# Side chains at the interface of a KilA-N minibinder

The target was a KilA-N domain-containing protein from Bacteroides.

Target sequence: MKYEFIADNGARFEMDIEANKLMLDVAKVAESLRKDKQPQVWMNKRSVPGFLDLACKQMGCKADKLVHEVRKVDGTVELWLEAFVAMEYLRWADDRLATWFAGKINELISDGTISCE

Starting minibinder: MTYLEKLKKANQAAAQKYFDIYIALVAEGDDGVDQDKKMQNAMKWTVIHLKQGLEAFRKIEEEAAQ

All structures and binding effects described here were predicted by computer, not measured in experiments.

## The end of helix 2 and the patch around target I109

The first trial, F57K in the binder's helix 2, outperformed the starting design in silico. The phenylalanine had no stable partner on the target, whereas the lysine reached target G112. A flexible, charged side chain may suit this edge better than an aromatic ring. The variant became the reference, the design on which further mutations were built and judged.

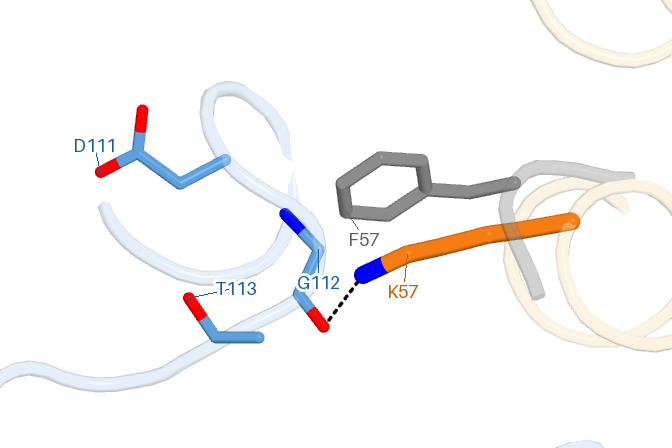
F57K near target D111, G112 and T113, with the old side chain gray, the new one orange and target residues blue. Here and below, any dashes link polar atoms that lie close in one sampled model; the description keeps to bonds found in a majority of the models.

F19I+L50F was strongly disfavored by the calculation. In the reference, binder F19 on helix 1 lay against target A102, I105, N106 and I109, while binder L50 on helix 2 met target L22, L108 and I109. The variant could not be placed reliably, and this trial could not separate the two mutations.

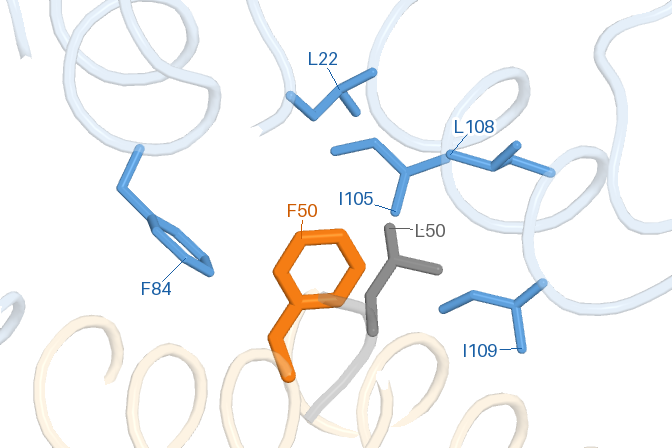
L50F among target L22, F84, I105, L108 and I109.

E55K+R58E, a pair of charge reversals in helix 2, made little predicted difference. Both side chains moved from target A19 to I17, and the glutamate hydrogen-bonded to the backbone of target M1. The reference was kept.

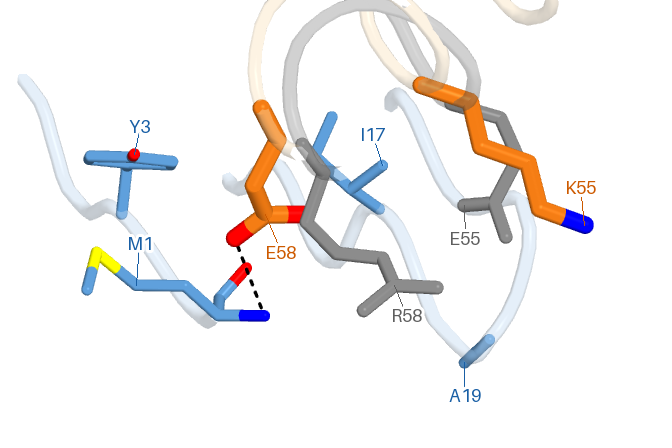
E55K+R58E with target M1, Y3, I17 and A19.

L50W was expected to hurt badly. Leucine's fit against target L22, L108 and I109 gave way to an uncertain binding arrangement. Tryptophan is hydrophobic too, but its double ring was probably too bulky for the space.

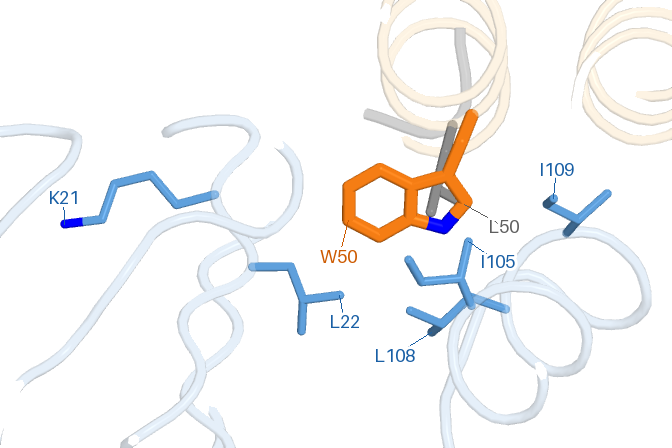
L50W beside target K21, L22, I105, L108 and I109.

A15L+L50K underperformed by a wide margin in silico. Binder A15 and L50 had both touched target I109, and no dependable complex emerged for the variant. Burying a charge at position 50 could be costly, as could crowding position 15.

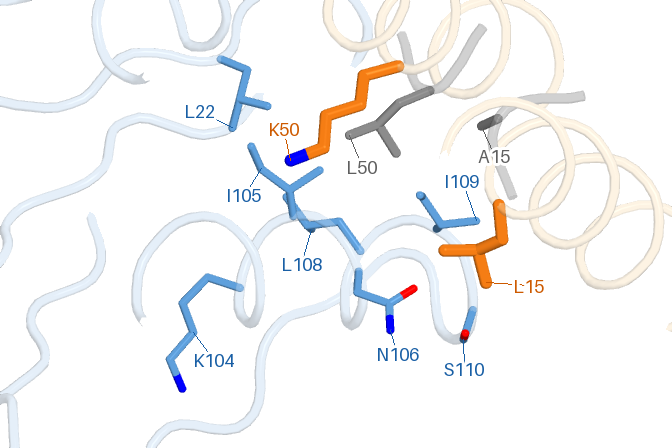
A15L+L50K laid onto the reference pose, near target L22, I105, L108 and I109.

## Along helix 2, from target L54 to Y3

D36I+R58K was favored by the calculation and became the reference, with F57K retained. Binder D36 had formed a salt bridge with target R91; isoleucine instead settled against the hydrophobic target residues F51, L54 and F84. At the helix's other end, position 58 traded target A19 for M1 and Y3.

The binder also shifted, bringing its Y22, V26 and V33 against target F84, R91 and L54, respectively, while its Q40 lost a hydrogen bond to target E88. Covering the hydrophobic patch plausibly outweighed the lost polar interactions, though neither mutation was tested alone.

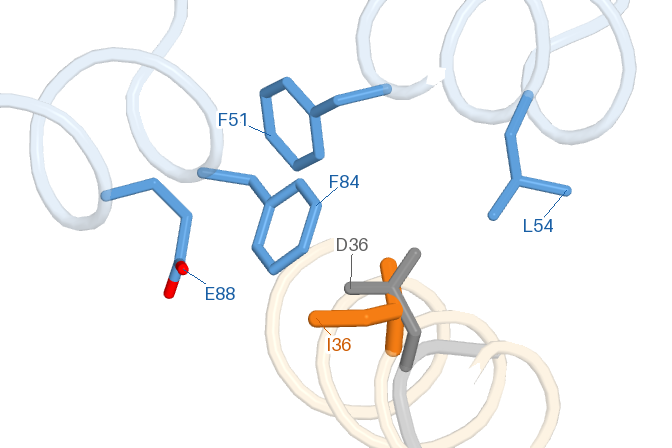
D36I with target F51, L54, F84 and E88, the old binder laid onto the new pose.

Q12V+V47Y was expected to be a much weaker binder. Valine 12 touched target I109 but gave up glutamine's hydrogen bond to that residue's backbone. Binder V47 had nestled against target M15, K21 and L22; tyrosine left M15 and hydrogen-bonded to the backbone of target N20 and K21. Binder Q40 and M43 also lost contacts, suggesting that the new bonds came at the expense of the helix's overall fit.

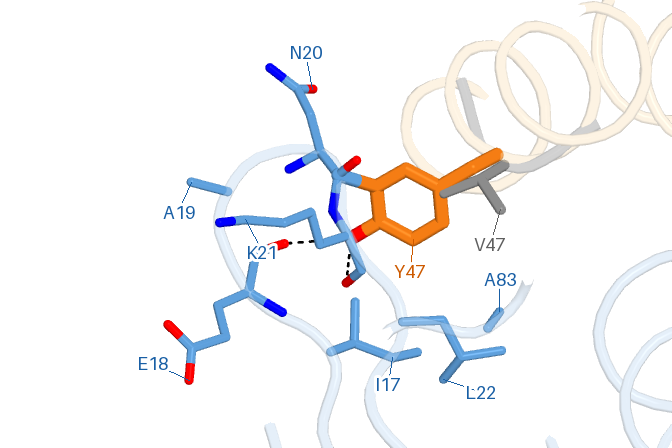
V47Y near target I17, N20, K21, L22 and A83.

V33Y left the prediction essentially unchanged and was not kept. Tyrosine leaned on target L54 as valine had, finding no additional partner for its ring.

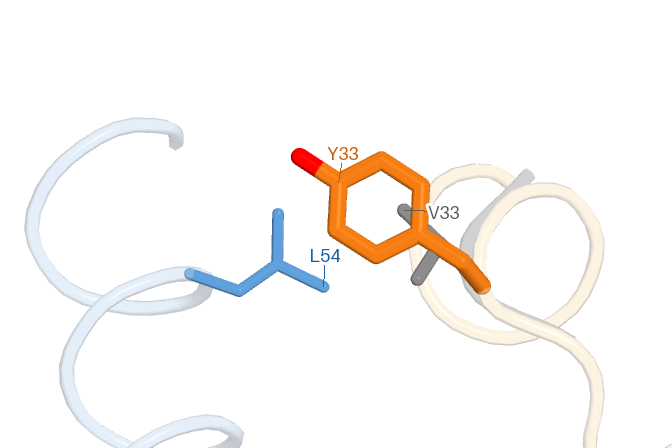
V33Y beside target L54.

With K58F, the calculation showed no clear preference. The ring kept lysine's contact with target Y3 but lost M1, so pairing aromatic residues here offered no apparent advantage. Lysine stayed.

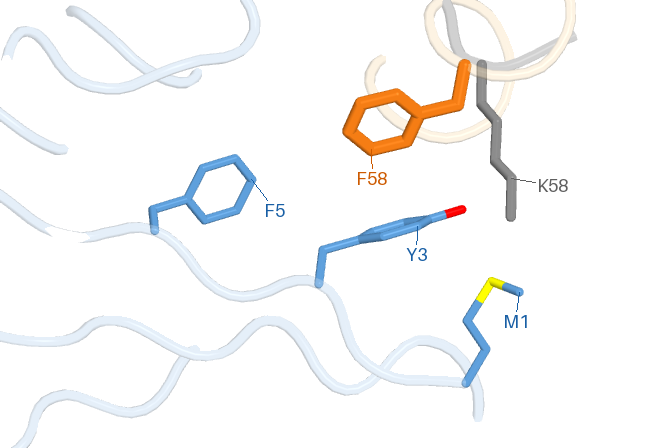
K58F with target M1, Y3 and F5.

Q40L came out level with the reference in silico and was set aside. Leucine retained contact with target A55, Q58 and F84 and added M59, but could not make glutamine's hydrogen bond to the A55 backbone. The gain and loss may have canceled.

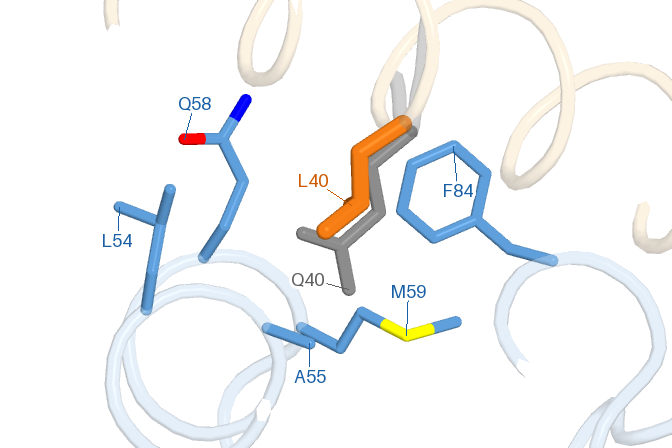
Q40L among target L54, A55, Q58, M59 and F84.

K37I was expected neither to help nor to hurt, and the reference stood. Isoleucine still rested against target L54 and Q58, although the hydrogen bond from this position's backbone to Q58 disappeared.

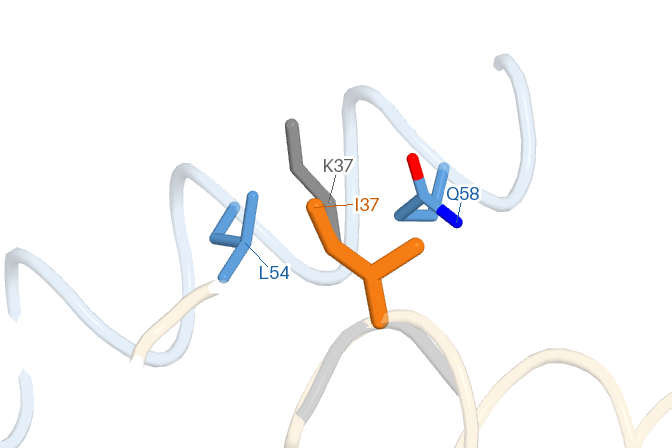
K37I next to target L54 and Q58.

M39N was also neutral in the calculation and was not adopted. The shorter, polar asparagine still touched target F84, suggesting that this contact did not require a long hydrophobic side chain.

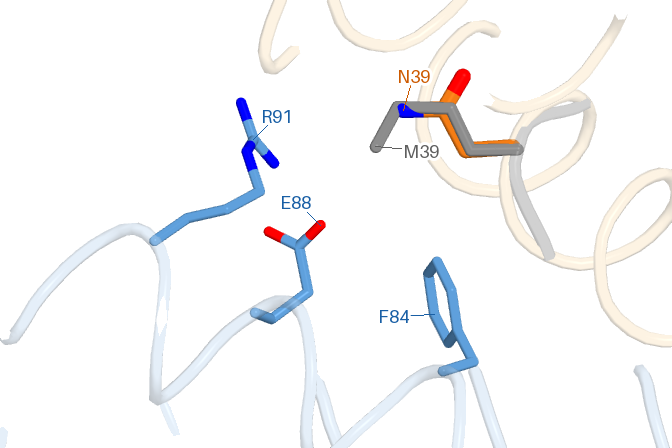
M39N with target F84, E88 and R91.

## The target helices bearing I109 and Q58

Q12M+F19L underperformed the reference in silico. Methionine replaced glutamine's hydrogen bond to the target I109 backbone with simple packing. Leucine 19 kept target I105, N106 and I109 but no longer reached A102, and binder V33 and I36 lost touch with target L54. Either mutation could have been responsible.

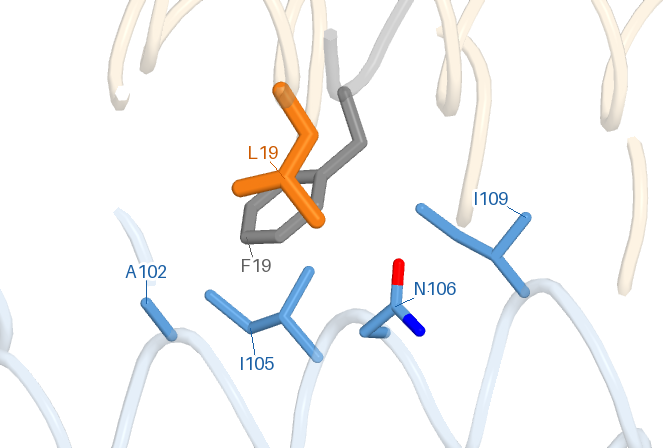
F19L facing target A102, I105, N106 and I109.

L50V roughly matched the reference in silico, without replacing it. Leucine now sat against target M15, L108 and I109, and valine kept all but L108. The site seemed to accept a slightly smaller aliphatic group far more readily than tryptophan.

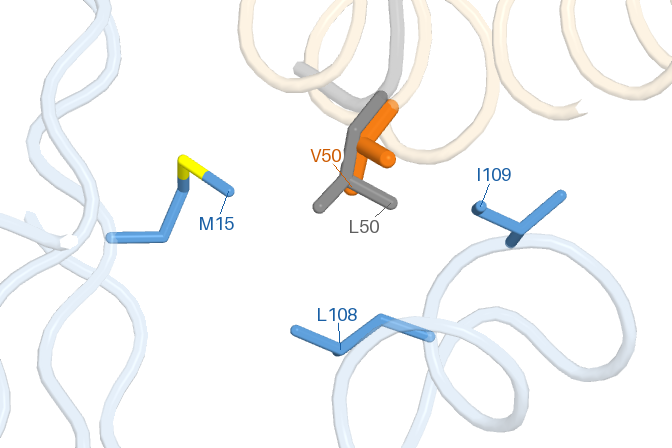
L50V with target M15, L108 and I109.

The calculation was indifferent to V33L, so valine remained. Leucine met target L54, as valine and tyrosine had, consistent with a peripheral position where size matters little.

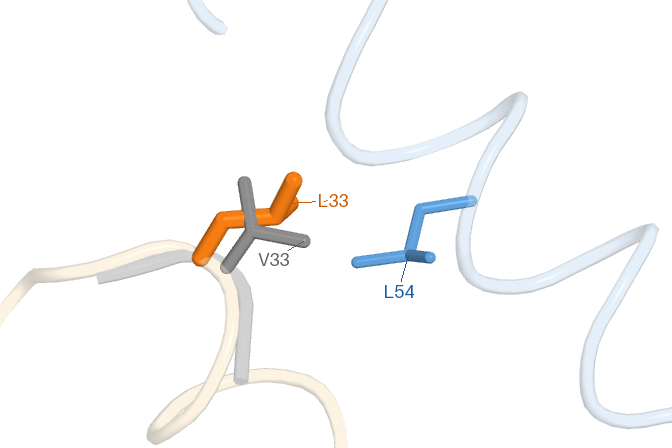
V33L beside target L54.

F19S+K44A was expected to hurt. Serine hydrogen-bonded to target N106 but surrendered the ring's packing along that helix. Alanine 44 touched target Q58 and F84, where lysine had met M59. The binder shifted, with its K8 and Q12 taking over from A15 against target I109, which may have partly compensated for the missing ring.

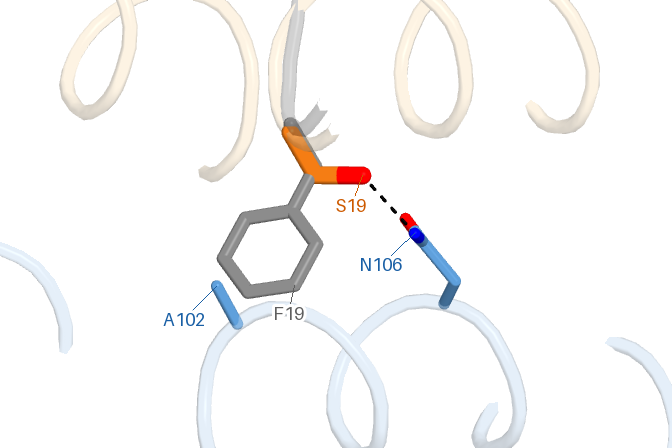
F19S with target A102 and N106, the old binder laid onto the new pose.

K37D had little computed effect and was not carried forward. Aspartate lost lysine's packing against target L54 and Q58, but kept the backbone hydrogen bond to Q58 and also bonded to it through its side chain. A positive charge appeared unnecessary here.

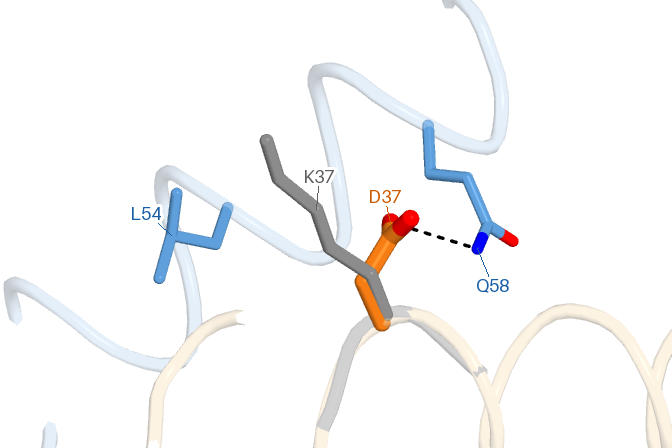
K37D next to target L54 and Q58.

F19I on its own was strongly disfavored by the calculation. Isoleucine held on to target I105 and I109 but lost A102 and N106, suggesting that a flat ring covered this surface better. Size alone did not explain the drop, since the variants containing leucine or serine suffered less. Isoleucine's branching near the backbone may have been awkward, although those variants each carried a second mutation.

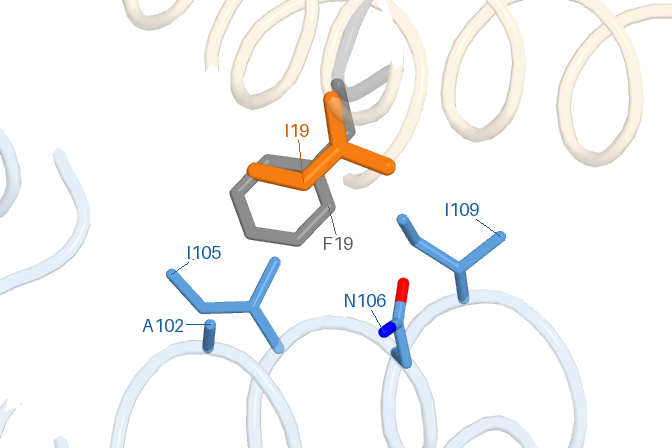
F19I facing target A102, I105, N106 and I109.

## The whole interface

The best design in the series carried D36I+F57K+R58K. It was expected to be a much stronger binder than the starting design, and its interface was predicted with confidence.

Final sequence: MTYLEKLKKANQAAAQKYFDIYIALVAEGDDGVDQIKKMQNAMKWTVIHLKQGLEAKKKIEEEAAQ

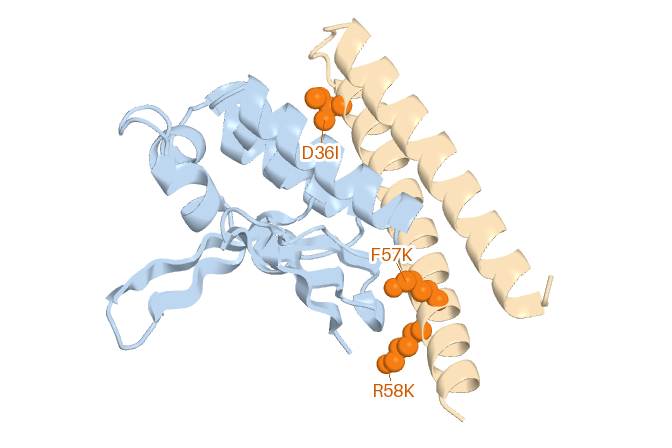
The final complex, with the target pale blue, the binder pale orange and the side chains of D36I+F57K+R58K as orange spheres.

The predictions favored a binder with closely fitted hydrophobic side chains around target I109: phenylalanine at position 19 and a modest aliphatic residue, leucine or valine, at 50. They also favored isoleucine 36 against target F51, L54 and F84, introduced together with lysine 58, and lysine 57 beside target G112. The best design retained binder V47 against target M15, K21 and L22, with hydrogen bonds from binder Q12, Q16 and K51 to the target's I109 backbone, N106 and N20, respectively.

Binder positions 33, 37, 39, 40, 55 and 58 accepted quite different side chains with little predicted change. The clearest mutations to avoid were F19I and L50W. Paired mutations also argued, less directly, against a charge at 50, extra bulk at 15 or 47, and giving up the hydrogen bond at 12.